The binder covered a largely hydrophobic surface of a VOC family protein from Alphaproteobacteria, made up of a helix near the C-terminus, the strands beside it and several loops. The starting design was a 66-residue minibinder with three helices. All structures and effects on binding described here were computed, and none was measured.

Target sequence: MSRIFGPVRQNGYVVRDIHAAMDHWINVMGVGPWFHLPDIKFDWFHHRGQPSGLRKAVSIAMAGDIQIELIQPLNDEPSLYKEFLDAGFEGLQHIAFHTDTFEETRAKALSAGYVVGQEGCIGGAGGHFCFLDTGQDRYPGTVIELSETSGFKKQVFEKLKAEAASWDGSNPIRKIG

Starting binder: DDDDDLEELKRQARRRAERMLRRKDDDDDDRRRAQQTGQRALFQLDNYPDDEDAILEAGLRAIFLQ

Co-folded model of the target and the binder:
Amino acid sequence: MSRIFGPVRQNGYVVRDIHAAMDHWINVMGVGPWFHLPDIKFDWFHHRGQPSGLRKAVSIAMAGDIQIELIQPLNDEPSLYKEFLDAGFEGLQHIAFHTDTFEETRAKALSAGYVVGQEGCIGGAGGHFCFLDTGQDRYPGTVIELSETSGFKKQVFEKLKAEAASWDGSNPIRKIG
Amino acid sequence: DDDDDLEELKRQARRRAERMLRRKDDDDDDRRRAQQTGQRALFQLDNYPDDEDAILEAGLRAIFLQ
């Protein structure tokens, strides 16, 4: 685990075709069930300090204690996801840590020299997240997500993990929204 | 215990779904979608109170589509 952020809780993938990506994870990797959110709107979202109207499709599944997140941008609004795709990449784009002390942990990361590449809020209070760019002058680095996850959100994710542990392969994609 | 955890999950999902019914957005389509999402979550919680899959889906709606 990170001495700053704790254990890695999510591996985030940015893809051009989220349904093809889910099919791969289901049929090749044996991971599921997948919960598919076809069109997410943020409460607010900033890319490199500027408002962005990003819309994205997201699919999540649990691989043990690690959440696998698949992300497909749905418009051309600025984001680190768009930067990744425009650079010619698809695949693993970030790792994520969950925290119930979000503001304290974010402040600690900034004081240690991390730079916010994007941040926003989903789902109201308790839905704050930030993406930290570690690749500036220090190293061609990994994008790190810090996500506020406490109370209700943590309970939902624990239930999601239990669902995956008992999954028999049936009904592999479940649309939410 | 597990029963207490499930009841707390249901209570929190309901509270969040009720907030979605009151959500204000500048875009009429976004406001309508949030209200429909909240209504679907409440329908699931009211009509399938012991269905753990329905409760999980209501929770996910409340986290991501609020």
């Amino acid at each position: 685990m990170s001495r700053i952020f704790g254990p890695v809780r999510q591996n985030g993938y940015v893809v051009r075709d989220i349904h093809a990506a889910m099919d791969h994870w289901i049929n090749v990797m044996g991971v599921g069930p997948w919960f598919h959110l076809p069109d997410i709107k943020f409460d607010w979202f900033h890319h490199r300090g500027q408002p962005s109207g990003l819309r994205k499709a997201v699919s999540i599944a649990m691989a043990g204690d690690i959440q696998i997140e698949l992300i497909q941008p749905l418009n051309d609004e600025p984001s680190l996801y768009k930067e990744f795709l425009d650079a010619g990449f698809e695949g693993l784009q970030h790792i994520a840590f969950h925290t119930d002390t979000f503001e304290e942990t974010r402040a600690k990361a900034l004081s240690a020299g991390y730079v916010v590449g994007q941040e926003g809020c989903i789902g109201g209070a308790g839905g704050h997240f930030c993406f930290l760019d570690t690749g500036q002058d220090r190293y061609p680095g990994t994008v790190i997500e810090l996500s506020e996850t406490s109370g209700f959100k943590k309970q939902v994710f624990e239930k999601l993990k239990a669902e995956a542990a008992s999954w028999d392969g049936s009904n592999p994609i479940r649309k939410i929204g | 215990d597990d029963d207490d955890d499930l009841e707390e999950l249901k209570r929190q999902a309901r509270r969040r779904a009720e907030r979605m019914l009151r959500r204000k957005d500048d875009d009429d389509d976004d406001r309508r979608r949030a209200q429909q999402t909240g209504q679907r979550a409440l329908f699931q919680l009211d009509n399938y109170p012991d269905d753990e899959d329905a409760i999980l889906e209501a929770g996910l709606r409340a986290i991501f589509l609020q």

## Variant 1: positions 52 and 56

Replacing Glu52 with Arg and Leu56 with Ile, both in binder helix 3, left the ranking about the same. Glu52 had formed a salt bridge with the target's Lys159, whereas Arg52 found no lasting partner. Ile56 kept the leucine's place against target Phe35, Lys159, Leu160 and Glu163. The salt bridge appeared dispensable, and the starting design was retained.

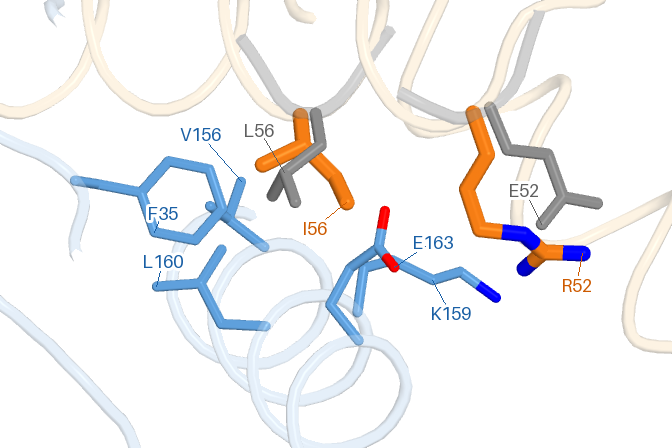
Binder Leu56 to Ile and Glu52 to Arg near target Phe35, Lys159, Leu160 and Glu163, with old side chains gray, new ones orange and target residues blue. Only one of the repeated predictions is pictured each time, with dashes for its possible hydrogen bonds; some don't hold up in repeat predictions, and the text doesn't count them.

## Variant 2: positions 57, 59 and 64

Glu57 to Ile, Gly59 to Trp and Phe64 to Tyr, all in helix 3, ranked worse, and the variant could not be placed reliably on the target. Glu57 had rested on target Ile176, Gly59 had grazed Phe152 and Val156, and Phe64 had sat among Leu37, Ile40, Ile60 and Phe157. The tryptophan may have been too bulky, or the tyrosine hydroxyl unsuited to nonpolar surroundings, but neither was tested alone.

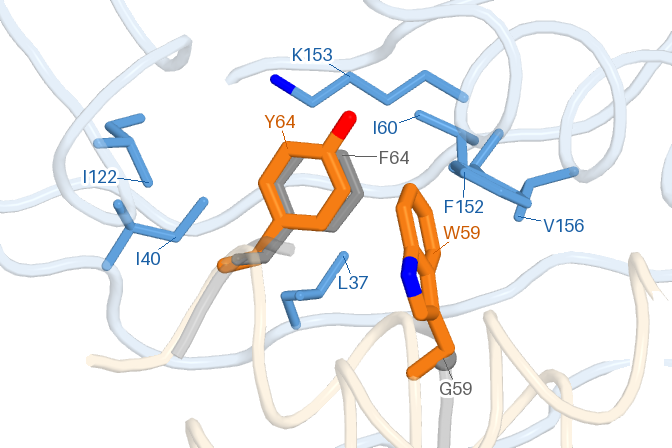
Binder Phe64 to Tyr and Gly59 to Trp near target Leu37, Ile40, Ile60, Phe152 and Val156.

## Variant 3: positions 33, 61 and 66

Arg33 to Leu in helix 2, Arg61 to Met in helix 3 and Gln66 to Ile in the tail made little difference to the ranking. Leu33 removed a positive charge near the target's Arg55 but made no stable contact. Met61 settled against target Ile176, which the arginine had only brushed, while Ile66 loosened the contact with Gly123. Small gains and losses may have cancelled, and nothing was kept.

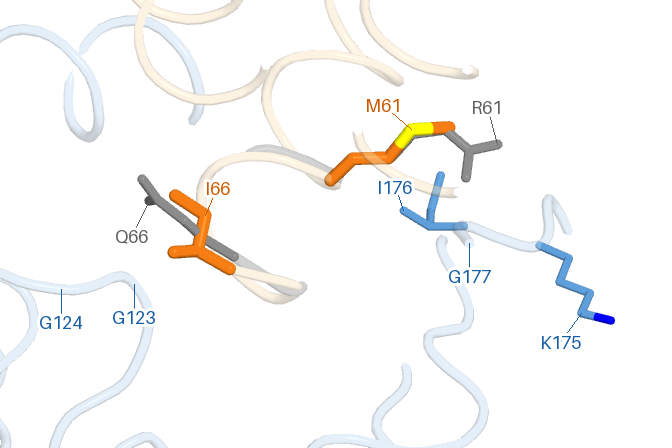
Binder Gln66 to Ile and Arg61 to Met near target Gly123, Gly124, Ile176 and Gly177.

## Variant 4: positions 64 and 65

The design ranked worse with Phe64 to Leu and Leu65 to His, where helix 3 runs into the tail. Both original residues had touched the target's Leu37, and Leu65 had also reached Ile176. No dependable binding arrangement was predicted. A smaller side chain next to a more polar one plausibly covered this hydrophobic patch less well.

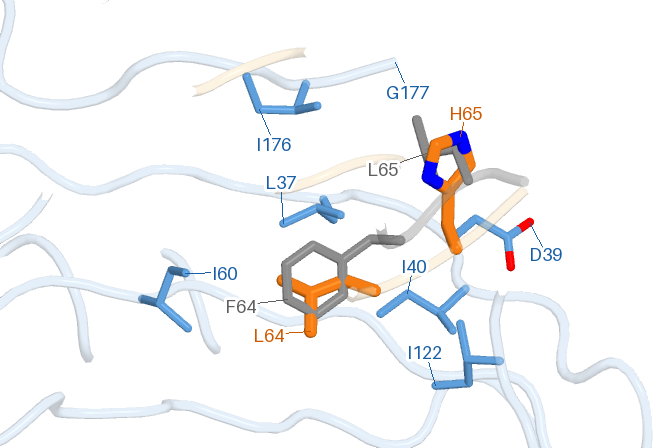
Binder Phe64 to Leu and Leu65 to His near target Leu37, Ile40, Ile60 and Ile176.

## Variant 5: positions 8 and 52

Glu8 to Phe in helix 1, with Glu52 to Leu in helix 3, ranked worse and left the binder's placement uncertain. Glu8 had only skimmed the target's Gln155. The salt bridge from Glu52 to target Lys159 was no longer possible, but variant 1 had tolerated that loss, so the old contacts did not explain the result.

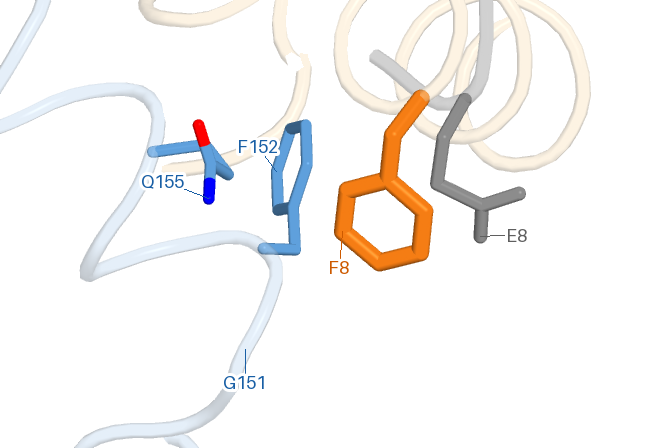
Binder Glu8 to Phe near target Gly151, Phe152 and Gln155.

## Variant 6: positions 52, 56 and 61

Three replacements in helix 3, Glu52 to Pro, Leu56 to Ile and Arg61 to Met, ranked far better and gave the best design so far. Pro52 gave up the salt bridge and lightly touched target Glu163, Ile56 kept the leucine's partners, and Met61 lay against target Ile176. Binder Leu9 also gained contact with target Lys159, and binder Phe64 traded Ile60 for Ile122.

Ile56 and Met61 had each appeared in a variant that left the ranking level. That pointed to the proline, whose rigid backbone can steady the start of a helix, though the gain may have needed the combination.

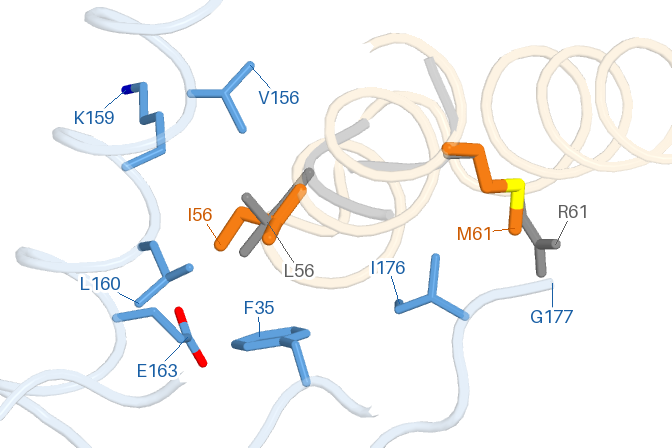
Binder Leu56 to Ile and Arg61 to Met near target Phe35, Lys159, Leu160, Glu163 and Ile176.

## Variant 7: position 12

Gln12 to Leu, in helix 1, ranked worse than the best design so far. Both side chains touched the target's Phe152, but binder Leu9 lost target Gln155 and Lys159, and binder Arg16 left Phe152. New polar contacts, from binder Arg16 and Asp30 to target Gly123 and Arg55, did not compensate. The leucine may have shifted helix 1 away from its earlier seat.

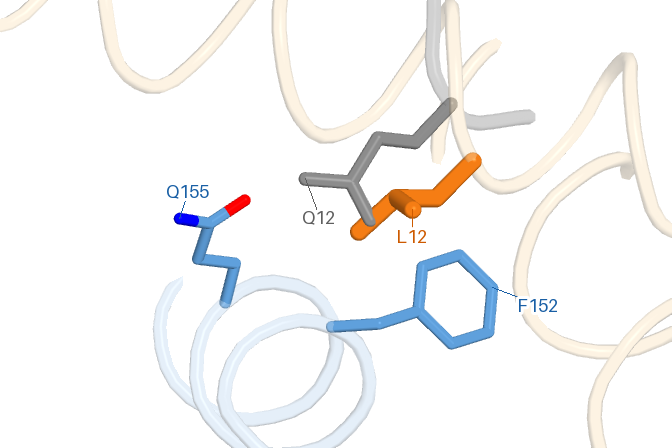
Binder Gln12 to Leu beside target Phe152 and Gln155.

## Variant 8: position 62

With Ala62 to Leu in helix 3, the design ranked better and became the best so far. The partner was still the target's Phe152. The longer hydrophobic side chain probably covered more of that aromatic ring than alanine's methyl group could.

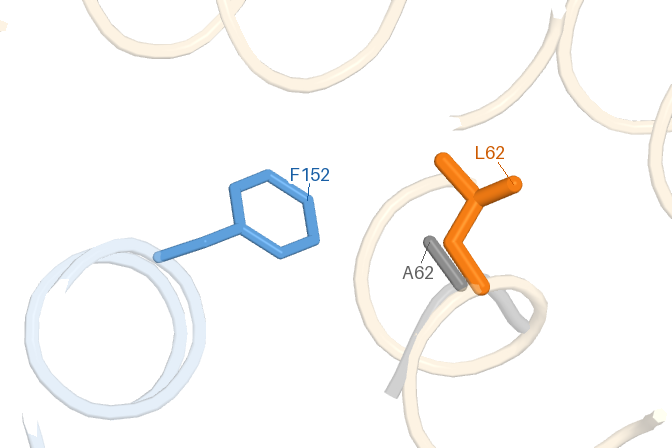
Binder Ala62 to Leu beside target Phe152.

## Variant 9: position 63

The neighbouring replacement, Ile63 to Ser, ranked far worse. The isoleucine had lain across Phe152, Lys153 and Val156 of the target helix, and serine retained only Lys153. Binder Gln66 also moved its hydrogen bond from target Gly123 to Asp43. A small polar side chain presumably left the hydrophobic face of the target helix poorly covered.

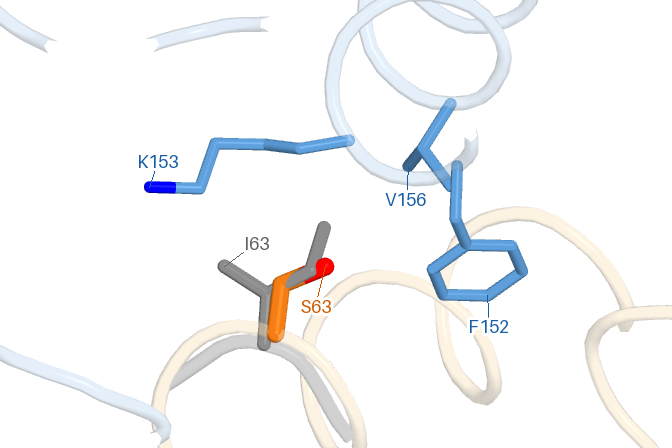
Binder Ile63 to Ser near target Phe152, Lys153 and Val156.

## Variant 10: position 60

Leu60 to Ala, in helix 3, also ranked far worse. Leucine had spanned the target's Phe35, Val156 and Ile176, linking strand, helix and loop, while alanine reached only Ile176. Binder Leu9 and Pro52 lost contacts too. The short side chain likely left a hollow in the middle of the interface.

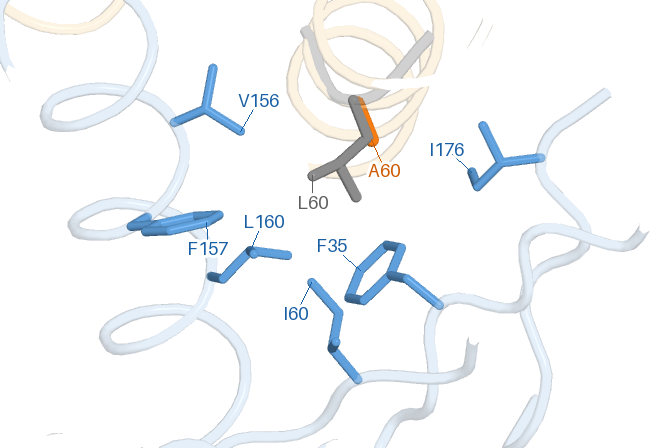
Binder Leu60 to Ala among target Phe35, Val156, Phe157, Leu160 and Ile176.

## Variant 11: positions 12 and 64

Pairing Gln12 to Arg in helix 1 with Phe64 to Leu in helix 3 produced a far worse ranking. Arg12 kept the glutamine's contact with target Phe152 and its hydrogen bond to Gln155, and added one to the backbone of Gly151. Leu64 held target Leu37 but lost Phe157, and binder Leu9 lost target Val156. Since variant 4 also carried Leu64, the missing ring was the likelier cause, although it was never isolated.

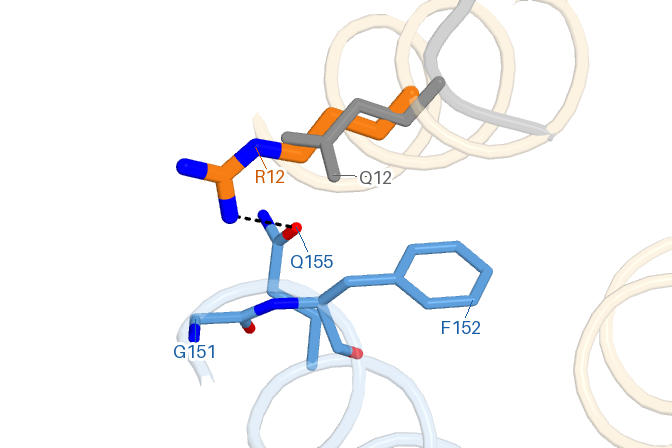
Binder Gln12 to Arg near target Gly151, Phe152 and Gln155.

## Variant 12: positions 40, 57 and 65

Arg40 to Met in helix 2, Glu57 to Asp in helix 3 and Leu65 to Ile in the tail together ranked far worse. Met40 stayed against target Gly177. The shorter Asp57 hydrogen-bonded to that glycine's backbone but lost Phe35, and Ile65 let go of Leu37 and only grazed Ile176. Binder Met61 and Phe64 also lost target Ile176 and Phe157, respectively. The new hydrogen bond apparently could not offset so much lost hydrophobic contact.

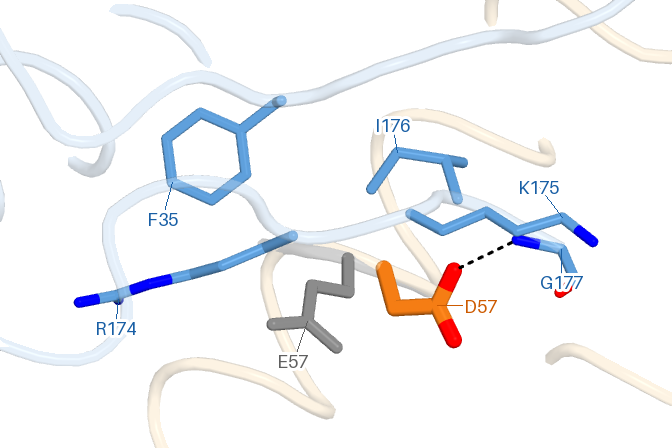
Binder Glu57 to Asp near target Phe35, Ile176 and Gly177.

## Variant 13: positions 6 and 53

Leu6 to Phe in helix 1 and Asp53 to Trp in helix 3 ranked better, and both entered the best design so far. Phe6 leaned on the target's Lys159, which leucine had hardly reached. Asp53 had formed a salt bridge with target Arg174 but sat near the like charge of Glu163. Trp53 lay against both, and against Pro33 and Phe35. Wider burial and relief of charge repulsion probably outweighed the loss of the salt bridge and of binder Leu65's contact with target Leu37. The two replacements were not tested separately.

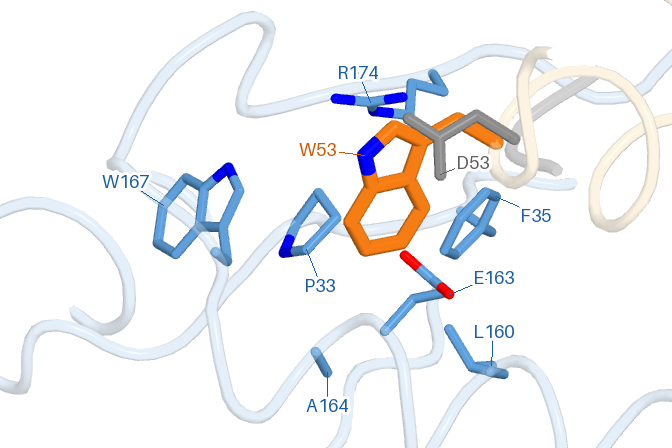
Binder Asp53 to Trp near target Pro33, Phe35, Glu163 and Arg174.

## Variant 14: position 2

Asp2 to Ala, at the start of helix 1, left the ranking essentially unchanged and was not kept. Neither side chain made a persistent contact with the target, which fitted the lack of effect.

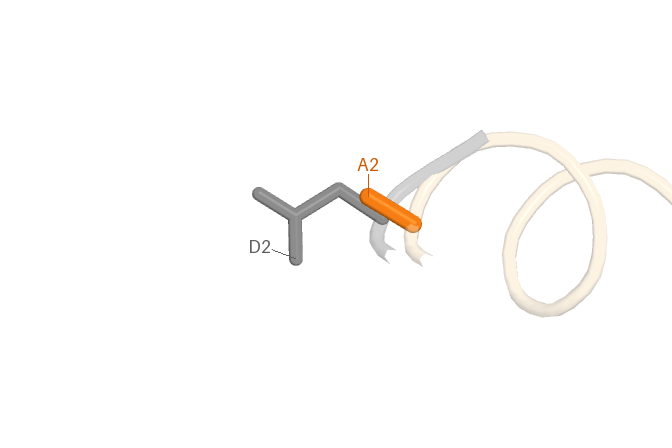
Binder Asp2 to Ala, with no target residue close enough to be drawn.

## Variant 15: positions 60 and 62

Leu60 to Phe and Leu62 to Ile, in helix 3, ranked about level with the best design so far. Phe60 kept the target's Phe35, Val156, Phe157 and Ile176 and extended to Ile60 and Leu160, while Ile62 remained on Phe152. Both sites seemed to accept another large hydrophobic residue, but the added contacts brought no net gain, and the leucines stayed.

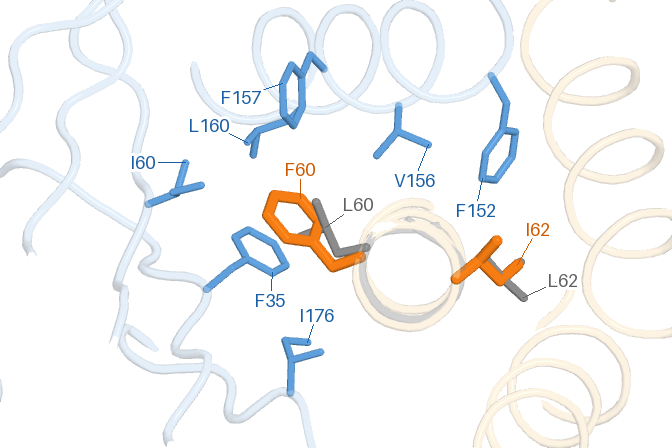
Binder Leu60 to Phe and Leu62 to Ile near target Phe35, Ile60, Phe152, Phe157 and Leu160.

## Variant 16: positions 9, 60 and 61

The ranking was far worse with Leu9 to Ile in helix 1 and Leu60 to Glu and Met61 to His in helix 3, and no trustworthy complex emerged. Leu9 had lain along target Phe152, Gln155, Val156 and Lys159, and Met61 against Ile176. Glu60 put a charge where leucine had met nonpolar side chains, making it the main suspect, though the other replacements may have contributed.

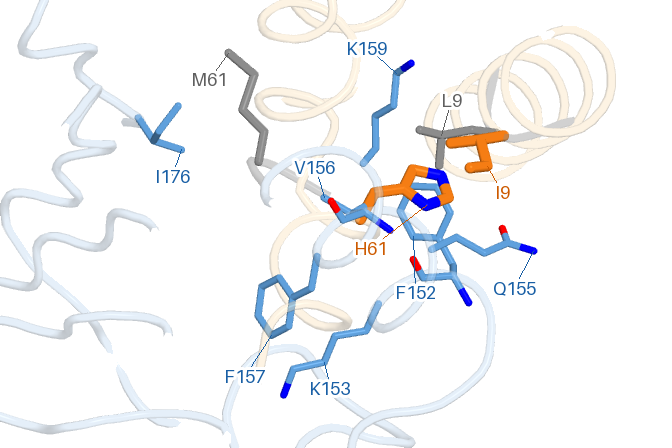
Binder Leu9 to Ile and Met61 to His, laid onto the earlier design's pose, near target Phe152, Val156, Lys159 and Ile176.

## Variant 17: positions 40 and 56

Arg40 to Gln in helix 2, with Ile56 to Leu in helix 3, ranked about the same and was not adopted. Gln40 had a fainter contact with target Gly177 than the arginine. Leu56 kept the isoleucine's partners and added target Val156, while binder Leu60 lost target Ile176. As in variant 1, leucine and isoleucine looked interchangeable here.

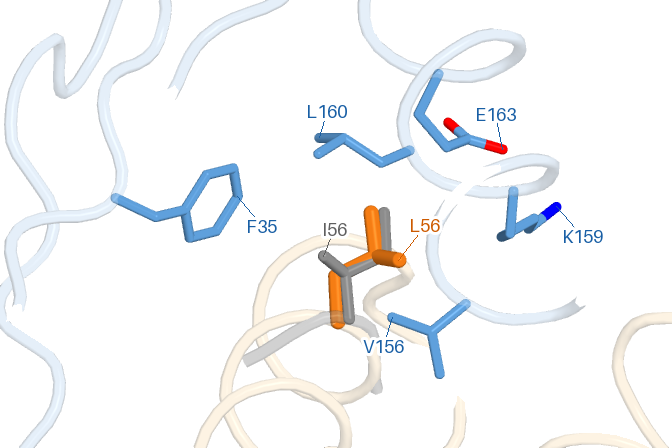
Binder Ile56 to Leu near target Phe35, Val156, Lys159, Leu160 and Glu163.

## The final design

The best design overall was variant 13, which ranked far better than the start and had a confidently predicted interface. It carried Leu6 to Phe, Glu52 to Pro, Asp53 to Trp, Leu56 to Ile, Arg61 to Met and Ala62 to Leu.

Final binder: DDDDDFEELKRQARRRAERMLRRKDDDDDDRRRAQQTGQRALFQLDNYPDDPWAIIEAGLMLIFLQ

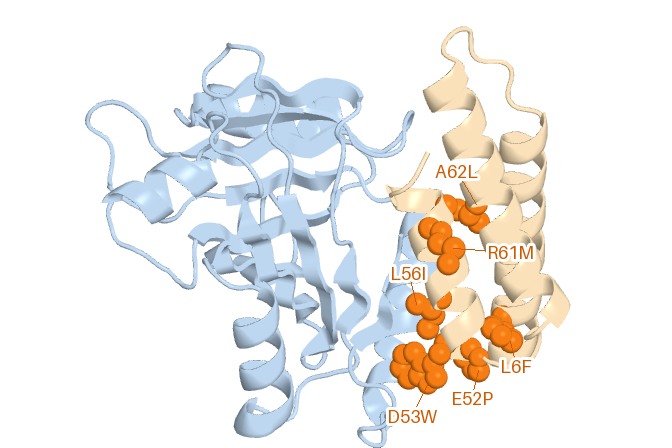
The final complex, with the target pale blue, the binder pale orange and the side chains that differ from the start as orange spheres.

## What the target wanted from a binder

The predictions favored a hydrophobic face on binder helix 3. Single replacements gave the clearest evidence: position 60 needed a large nonpolar side chain among target Phe35, Val156 and Phe157, Ile63 mattered against Phe152 and Val156, and leucine beat alanine at position 62 beside Phe152. Combined replacements supported Phe64 against target Leu37 and Phe157, leucine or isoleucine at 56, Met61 and Leu65 against Ile176, and Pro52 followed by Trp53 near Glu163. In helix 1, Phe6 and Leu9 lined the target helix, and glutamine was preferred to leucine at position 12.

The predictions disfavored small side chains at binder positions 60 and 63, and probably a charge at 60 or the loss of phenylalanine at 64. Salt bridges to target Lys159 and Arg174 could be given up, and new hydrogen bonds did not rescue variants that had lost hydrophobic contact.